User: The surface this nanobody covers on the bifunctional protein PyrR combines helices with nearby loops, one of them rich in acidic residues.

Target sequence: MEEKIVLDSEDLWRTLVRIAHEIVEKNAGSEIAVVGIHRRGAVLAARLKDLVSELVSAPVPLGDVDISFYRDDASTHTQPVVHASHIDFPVAGRTIVLVDDVLYTGRTVRAGIEALFDYGRPDRIQLAVLADRGHRELPFRPDYVGKNFPTAREERVNVRVEELDGVDEVTISQPQEGARSAPVQDRRDADRDNPSAGLEAPRG

Starting nanobody: EVQLVESGGGVVQPGGSLRLSCVASRITLEGDIMAWYRQTPGNQRDWLATIFPDGDTYYADSVKGRFTVSRDNAKNTVYLQMNSLRPEDTALYYCRDVSNGYWGQGTLVTVSS

Structure prediction before any mutation:
């Protein structure tokens, strides 16, 4: 598999610093909390929370949501009640910055928003993504974008974070020949199939 | 104020095992993403392992299969079980609270033949 690095570790850090400044600028006078979508979104959210907290000179609450049920919809018979979401602060009266690594169809974002509403009604939800690869199937636009990567449907945008992958980077990879014979729609549909994406292997 | 305190380091022969502990004070680790790193003199810290609140774990290739990270929320503690130790595992080992951005002070592991 051939990969091209499109953001290296310094690029990724500078991008997060820029996004943190944008978050503070857009939300002056509001209470902010940051919520990450598992897994890599949760790590990026922790970093953004630290940056925002430093900029506003105040603690910023951090939470995370696990939408594995949504990502495993093709295997609904194995849908355990997921309790891995962690939000121990009131969401009411706050602007919630929901963080994910890659924005694709918008289906993961929809699931993340649904998960947030189980905890209450925030004043506002904003979306921050490190990479937007296009191919939207729902009417979502991020409020904060690291970088737009126009890609073919069969390409993948890979976000890697040190805490899970040992390196900070964003790459674009081409599919293997066998991968091209697989239904592309399964991948667009939030990886609902138990794909070649190696759900058990890369997740640890 | 907030402290992460590593312990369990020491001297061990190649092929041996050690279990490191990281105990937190002034914060509750339940709900936090926790990680282990190590550092040799003159080098940057190397990431080794991460554990999520739900128990999912991730490992660097250099330690996968030999090291196991785990947590005990009742004891506010994270562990690193290190098996099949090699001389190149000699380092200062650090616990990190990824969610809150805290580092421990480190515990030394020496693997000597």
């Amino acid at each position: 598999m051939e990969e091209k690095i499109v953001l290296d570790s310094e690029d990724l850090w500078r991008t997060l610093v820029r996004i943190a400044h944008e978050i503070v600028e857009k939300n002056a006078g509001s209470e902010i909390a940051v919520v990450g979508i598992h897994r890599r979104g949760a790590v990026l959210a922790a970093r953004l929370k630290d940056l925002v907290s430093e900029l506003v000179s105040a603690p910023v609450p951090l939470g995370d949501v696990d939408i594995s049920f949504y990502r495993d919809d093709a295997s609904t018979h194995t849908q355990p009640v997921v309790h891995a979401s962690h939000i121990d602060f009131p969401v009411a009266g706050r602007t919630i910055v929901l963080v994910d690594d890659v924005l694709y169809t918008g289906r993961t974002v929809r699931a993340g928003i649904e998960a947030l509403f189980d905890y209450g009604r925030p004043d506002r939800i904003q979306l921050a993504v490190l990479a937007d690869r296009g191919h939207r199937e729902l009417p979502f636009r991020p409020d904060y974008v690291g970088k737009n990567f126009p890609t073919a449907r069969e390409e993948r945008v890979n976000v890697r974070v040190e805490e899970l992958d040992g390196v900070d980077e964003v790459t674009i990879s081409q599919p293997q020949e066998g991968a091209r014979s697989a239904p592309v729609q399964d991948r667009r549909d939030a990886d609902r199939d138990n794909p070649s994406a190696g759900l058990e292997a890369p997740r640890g | 104020e907030v402290q992460l305190v590593e312990s369990g380091g020491g001297v061990v022969q190649p092929g041996g095992s050690l279990r490191l502990s990281c105990v937190a004070s002034r914060i509750t680790l339940e709900g936090d993403i926790m990680a282990w790193y190590r550092q040799t003199p003159g080098n940057q810290r190397d990431w080794l392992a991460t554990i999520f609140p739900d128990g999912d774990t991730y490992y660097a290739d250099s330690v996968k299969g030999r090291f196991t990270v785990s947590r005990d929320n009742a004891k506010n503690t994270v562990y690193l079980q290190m098996n099949s130790l090699r001389p190149e595992d000699t380092a200062l080992y650090y616990c990190r609270d990824v969610s809150n951005g805290y580092w421990g002070q480190g515990t030394l592991v020496t693997v000597s033949s």

How should I read the outcomes?

Advisor: Every structure and verdict is a model's prediction of the interface, and none is a laboratory measurement. Numbering runs sequentially along each chain, without an antibody scheme.

User: The binder's G101, in CDR3, only grazes the target's D50. Would I regret ordering G101->S?

Advisor: No, predicted binding improves, making this the running best. Serine hydrogen bonds to D50, probably helping by supplying a donor that glycine's missing side chain cannot. The binder's T50 also gains contact with target L164, while its W47 loses contact with E162.

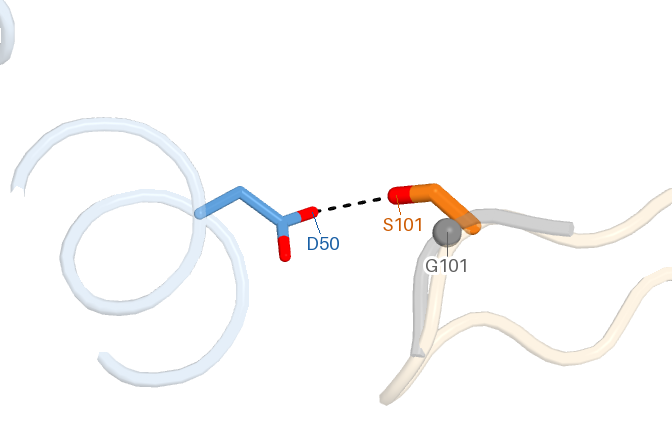
G101->S beside target D50, with the old side chain gray, the new one orange and target residues blue. Here and below, any dashes link polar atoms that lie close in one sampled model; the text follows the consensus of the predictions, so the two can differ.

User: Nearby, S99 makes a backbone hydrogen bond to target K49. Does S99->Q enhance affinity over the running best?

Advisor: No, predicted affinity is comparable, so serine stays. Glutamine keeps that bond, rests against target L62 and hydrogen bonds to D64. The binder's I33 loses contact with A42, possibly offsetting those gains.

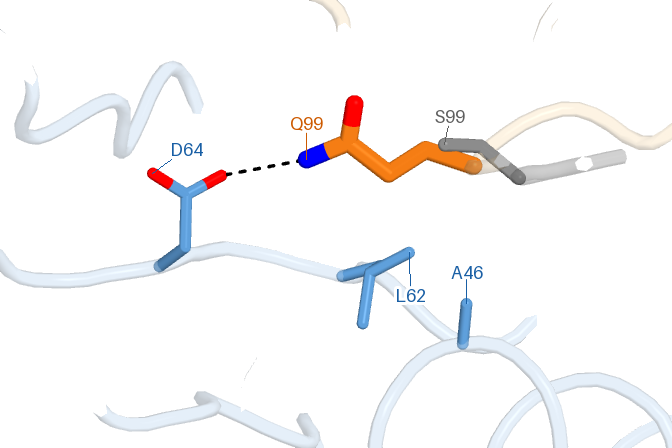
S99->Q with target A46, L62 and D64.

User: V98 in CDR3 sits against target E163. Is V98->Y predicted to strengthen or weaken binding?

Advisor: To weaken it greatly. The nanobody adopts a different pose, where tyrosine has no lasting target contact. The original site probably lacks room for the ring.

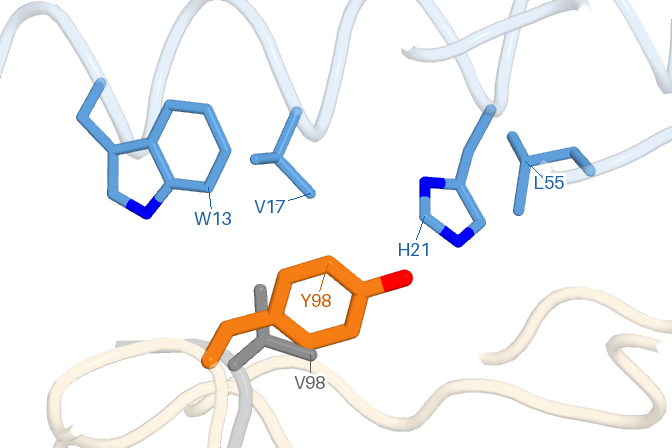
V98->Y, with the old binder laid onto the new pose, near target W13, V17, H21 and L55.

User: In CDR2, F52 and Y58 both lie against target R39 and L164, and Y58 hydrogen bonds to R39. Does F52->H/Y58->L make the association less stable?

Advisor: Yes, far less stable in the prediction, and the model cannot place the binder reliably. A more polar ring at 52 or losing the aromatic at 58 could be responsible.

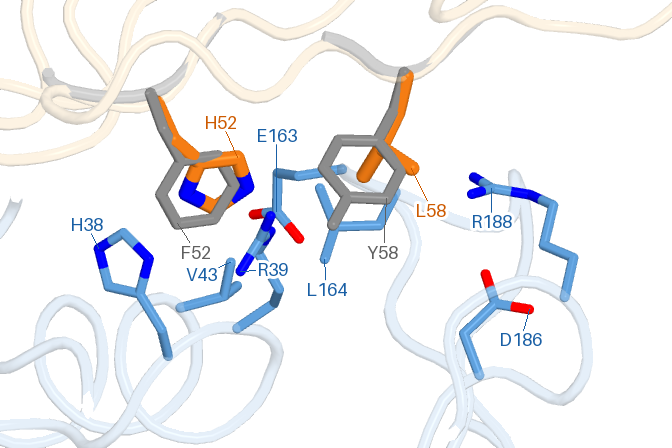
F52->H/Y58->L laid onto the earlier pose, near target H38, R39, E163 and L164.

User: Is F52->L alone, replacing that ring against R39 and L164, bad news for binding?

Advisor: Neither good nor bad, as modelled, so phenylalanine stays. Leucine keeps R39 and trades L164 for H38, suggesting that a nonpolar side chain can serve here without being aromatic.

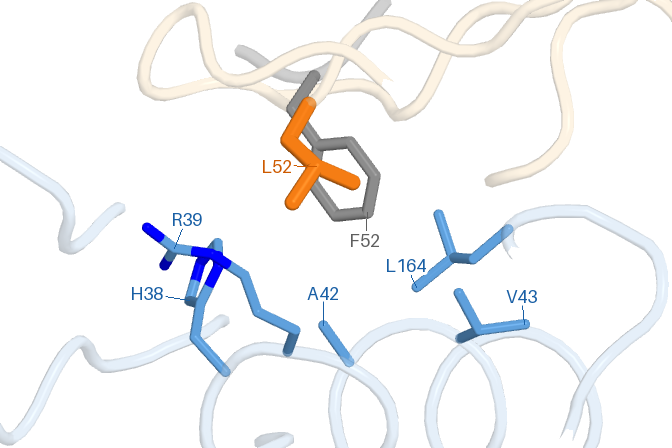
F52->L with target H38, R39, A42, V43 and L164.

User: D56 in CDR2 rests on target R39 and forms a salt bridge with it. Does the D56->E variant bind more tightly than the running best?

Advisor: Yes, it is predicted to, and it becomes the running best. Glutamate keeps both interactions, while the binder's Y58 loses its contacts with R39, and D54 its contact with A84. The longer acid may meet the arginine more comfortably, but the contacts don't explain the gain.

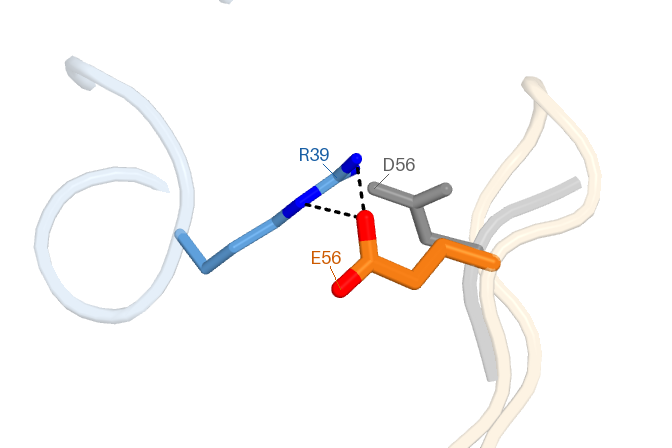
D56->E with target R39.

User: In CDR1, G31 brushes target D64 and H86, while D32 has no consistent contact. Would I regret ordering G31->N/D32->S?

Advisor: No, computed binding improves, and both substitutions join the running best. Asparagine lies against H86 and hydrogen bonds to it, while S32 stays out of contact. The new bond may help, as may shedding negative charge facing an acidic surface; the two effects aren't separated.

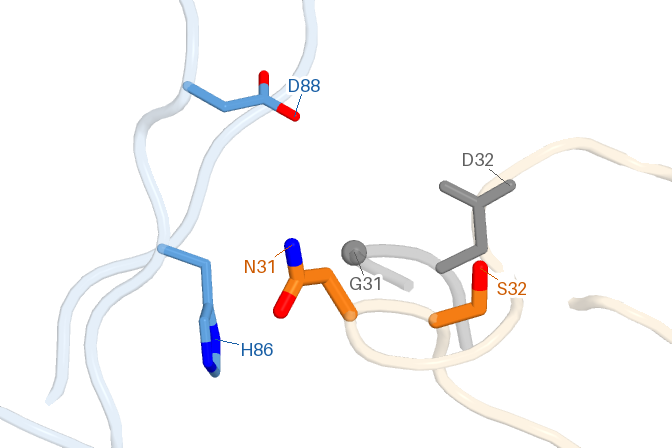
G31->N/D32->S with target H86 and D88.

User: The binder's T50, in CDR2, hydrogen bonds to target E163's backbone, and both T50 and Y58 touch L164. Does T50->W/Y58->Q enhance affinity?

Advisor: No, predicted affinity is greatly diminished, and no dependable pose emerges. Tryptophan lacks threonine's hydroxyl and may crowd the loop, while glutamine offers leucine less nonpolar surface. Either could be at fault.

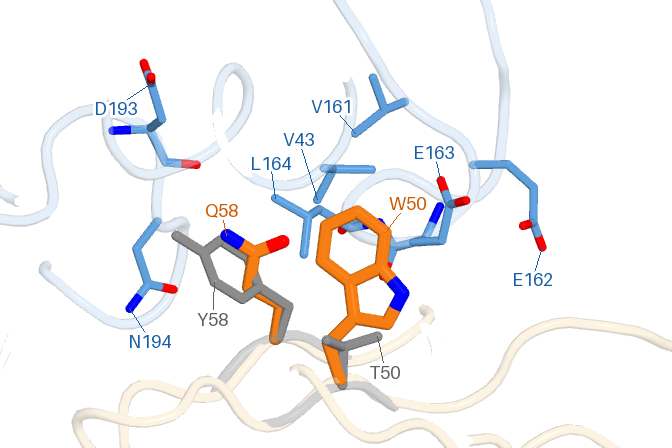
T50->W/Y58->Q laid onto the earlier pose, near target V43, E162, E163 and L164.

User: P53 in CDR2 leans on target H86. Is P53->T predicted to strengthen or weaken binding?

Advisor: Neither, so proline stays. Threonine only skims H38, D64, A84 and H86. The binder's I33 picks up V43 and F52 picks up H38 and A42, while W47 loses D165. These adjustments may compensate for the looser contact.

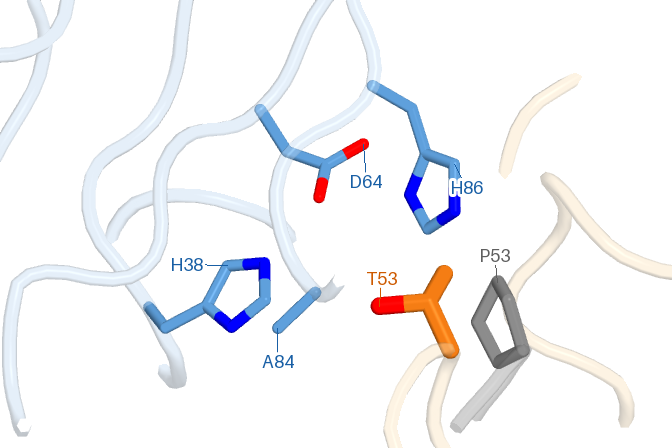
P53->T with target H38, D64, A84 and H86.

User: The binder's N31 touches and hydrogen bonds to target H86. Does N31->Q make the association less stable?

Advisor: No, modelled stability is about the same, and asparagine stays. Glutamine makes both contacts, so either amide length seems to fit.

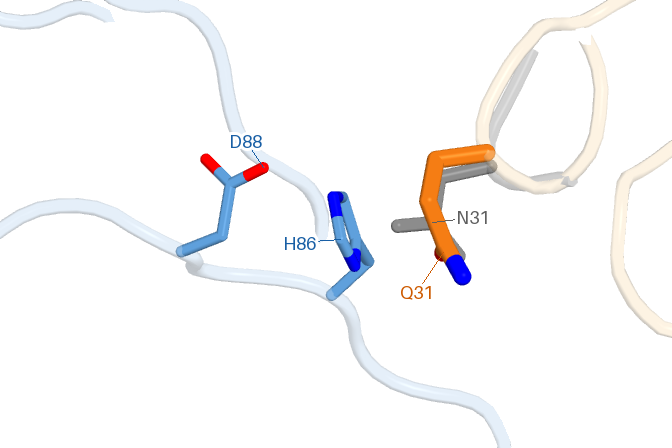
N31->Q with target H86 and D88.

User: Back at the proline against H86, is P53->L bad news?

Advisor: Neither good nor bad for predicted binding, so it isn't kept. The pose shifts and leucine settles against target H38 and D64, while the binder's F52 exchanges L164 for H38 and A42. One set of contacts apparently substitutes for another.

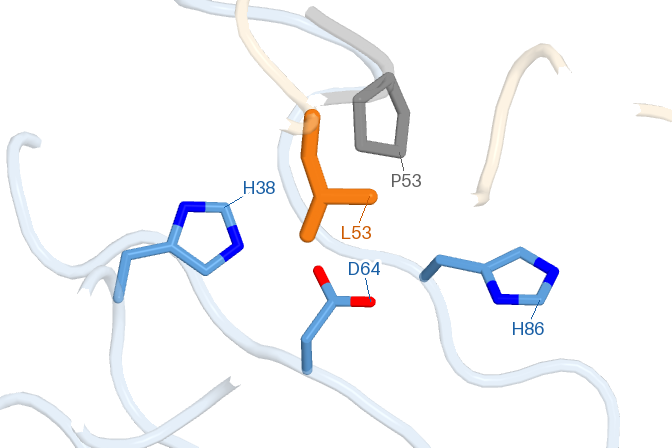
P53->L with target H38, D64 and H86.

User: F52 still touches target R39 and L164, and Y58 touches L164. Does F52->Y/Y58->L bind more tightly than the running best?

Advisor: No, it is expected to bind far less tightly, with no trustworthy placement. All three designs replacing Y58 lose a reliable pose, which suggests that its ring matters. Each also changes another residue, though, and here the added hydroxyl at 52 could be unwelcome.

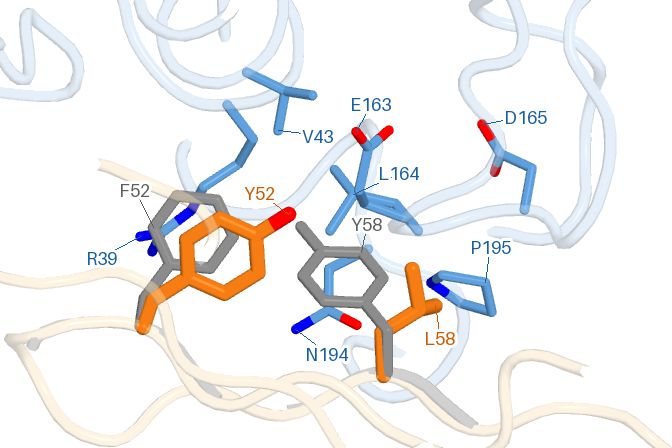
F52->Y/Y58->L laid onto the earlier pose, near target R39, V43, E163 and L164.

User: P53 contacts target H86, while T57, also in CDR2, touches nothing consistently. Would I regret ordering P53->G/T57->A?

Advisor: Not really; predicted binding is unchanged, and the running best stands. Neither new residue holds a target contact. The binder's E56 regains its salt bridge to R39, which had dropped out in the running best. With threonine, leucine and glycine all tolerated, proline looks dispensable.

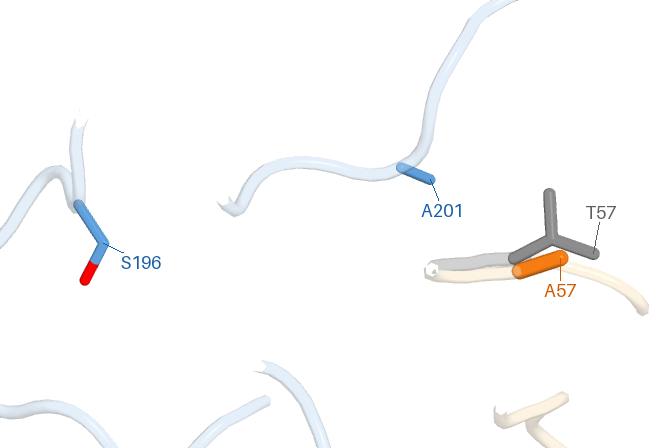
T57->A, from P53->G/T57->A, with target S196 and A201.

User: E30 in CDR1 has no regular target contact, and E56 lies against R39. Does E30->S/E56->S enhance affinity?

Advisor: No, computed affinity is diminished. S30 remains out of contact, S56 hydrogen bonds to R39, and the binder's Y58 recovers its bond and packing there. A neutral hydroxyl probably complements arginine less well than an acid does, although the change at 30 may contribute.

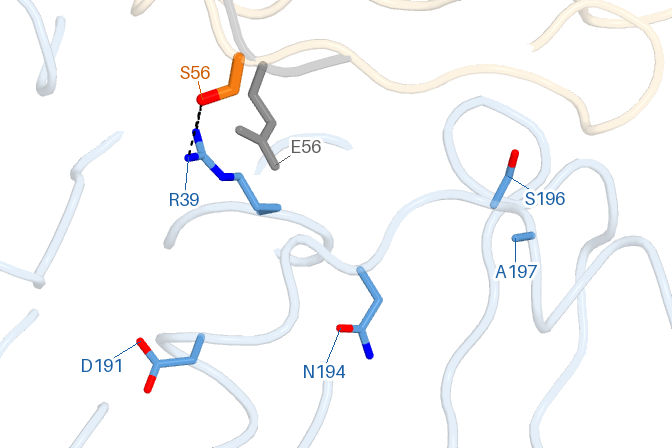
E56->S, from E30->S/E56->S, with target R39, D191, N194 and S196.

User: D54 in CDR2 forms a salt bridge with target R39 but sits near the like-charged D66, and S101 hydrogen bonds to target D50. Is D54->S/S101->T predicted to strengthen or weaken binding?

Advisor: To weaken it. S54 loses the bridge and just grazes D66, while T101 keeps its bond. The binder's N31 also loses its bond to H86. New contacts from F52 to H38, and from E56 and Y58 to R39, apparently don't compensate. The lost bridge may outweigh the relieved repulsion, though threonine's effect isn't isolated.

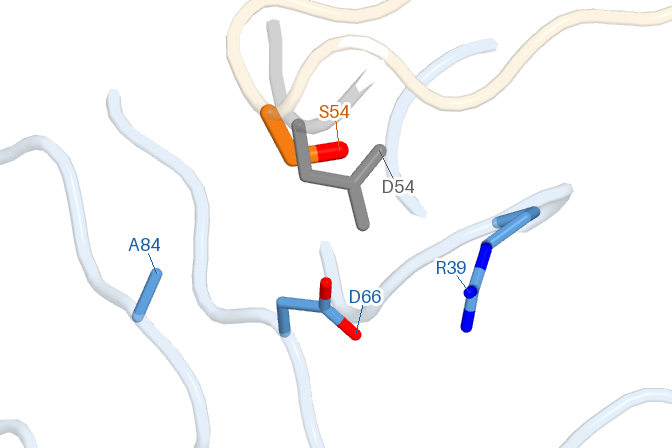
D54->S, from D54->S/S101->T, with target R39, D66 and A84.

User: Which design is best overall, and what does this target want?

Advisor: The best carries G31->N/D32->S/D56->E/G101->S. It has a confidently modelled interface and is predicted to bind far better than the start.

Final nanobody: EVQLVESGGGVVQPGGSLRLSCVASRITLENSIMAWYRQTPGNQRDWLATIFPDGETYYADSVKGRFTVSRDNAKNTVYLQMNSLRPEDTALYYCRDVSNSYWGQGTLVTVSS

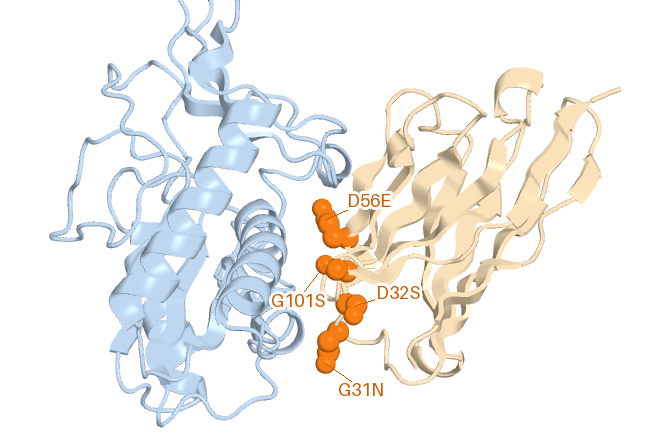
The whole final complex, with the target pale blue, the binder pale orange and side chains that differ from the start as orange spheres.

The predictions favor acids at binder positions 54 and 56 beside target R39, preferably glutamate at 56. They also favor a small hydroxyl at 101 for target D50 and an amide at 31 for H86, the latter supported together with serine at 32.

The target's loop from E162 to G166 is held by the binder's framework Y37 and W47 and by salt bridges from R96, none of which is varied here. T50 bonds to its backbone, V98 rests on E163, and nonpolar F52 and aromatic Y58 cover L164. Leucine also serves at 52, while 53 and 99 tolerate changes without gain.

The predictions argue against a bulky ring at 98, the paired substitutions that remove Y58, and those that replace either acid beside R39 with serine.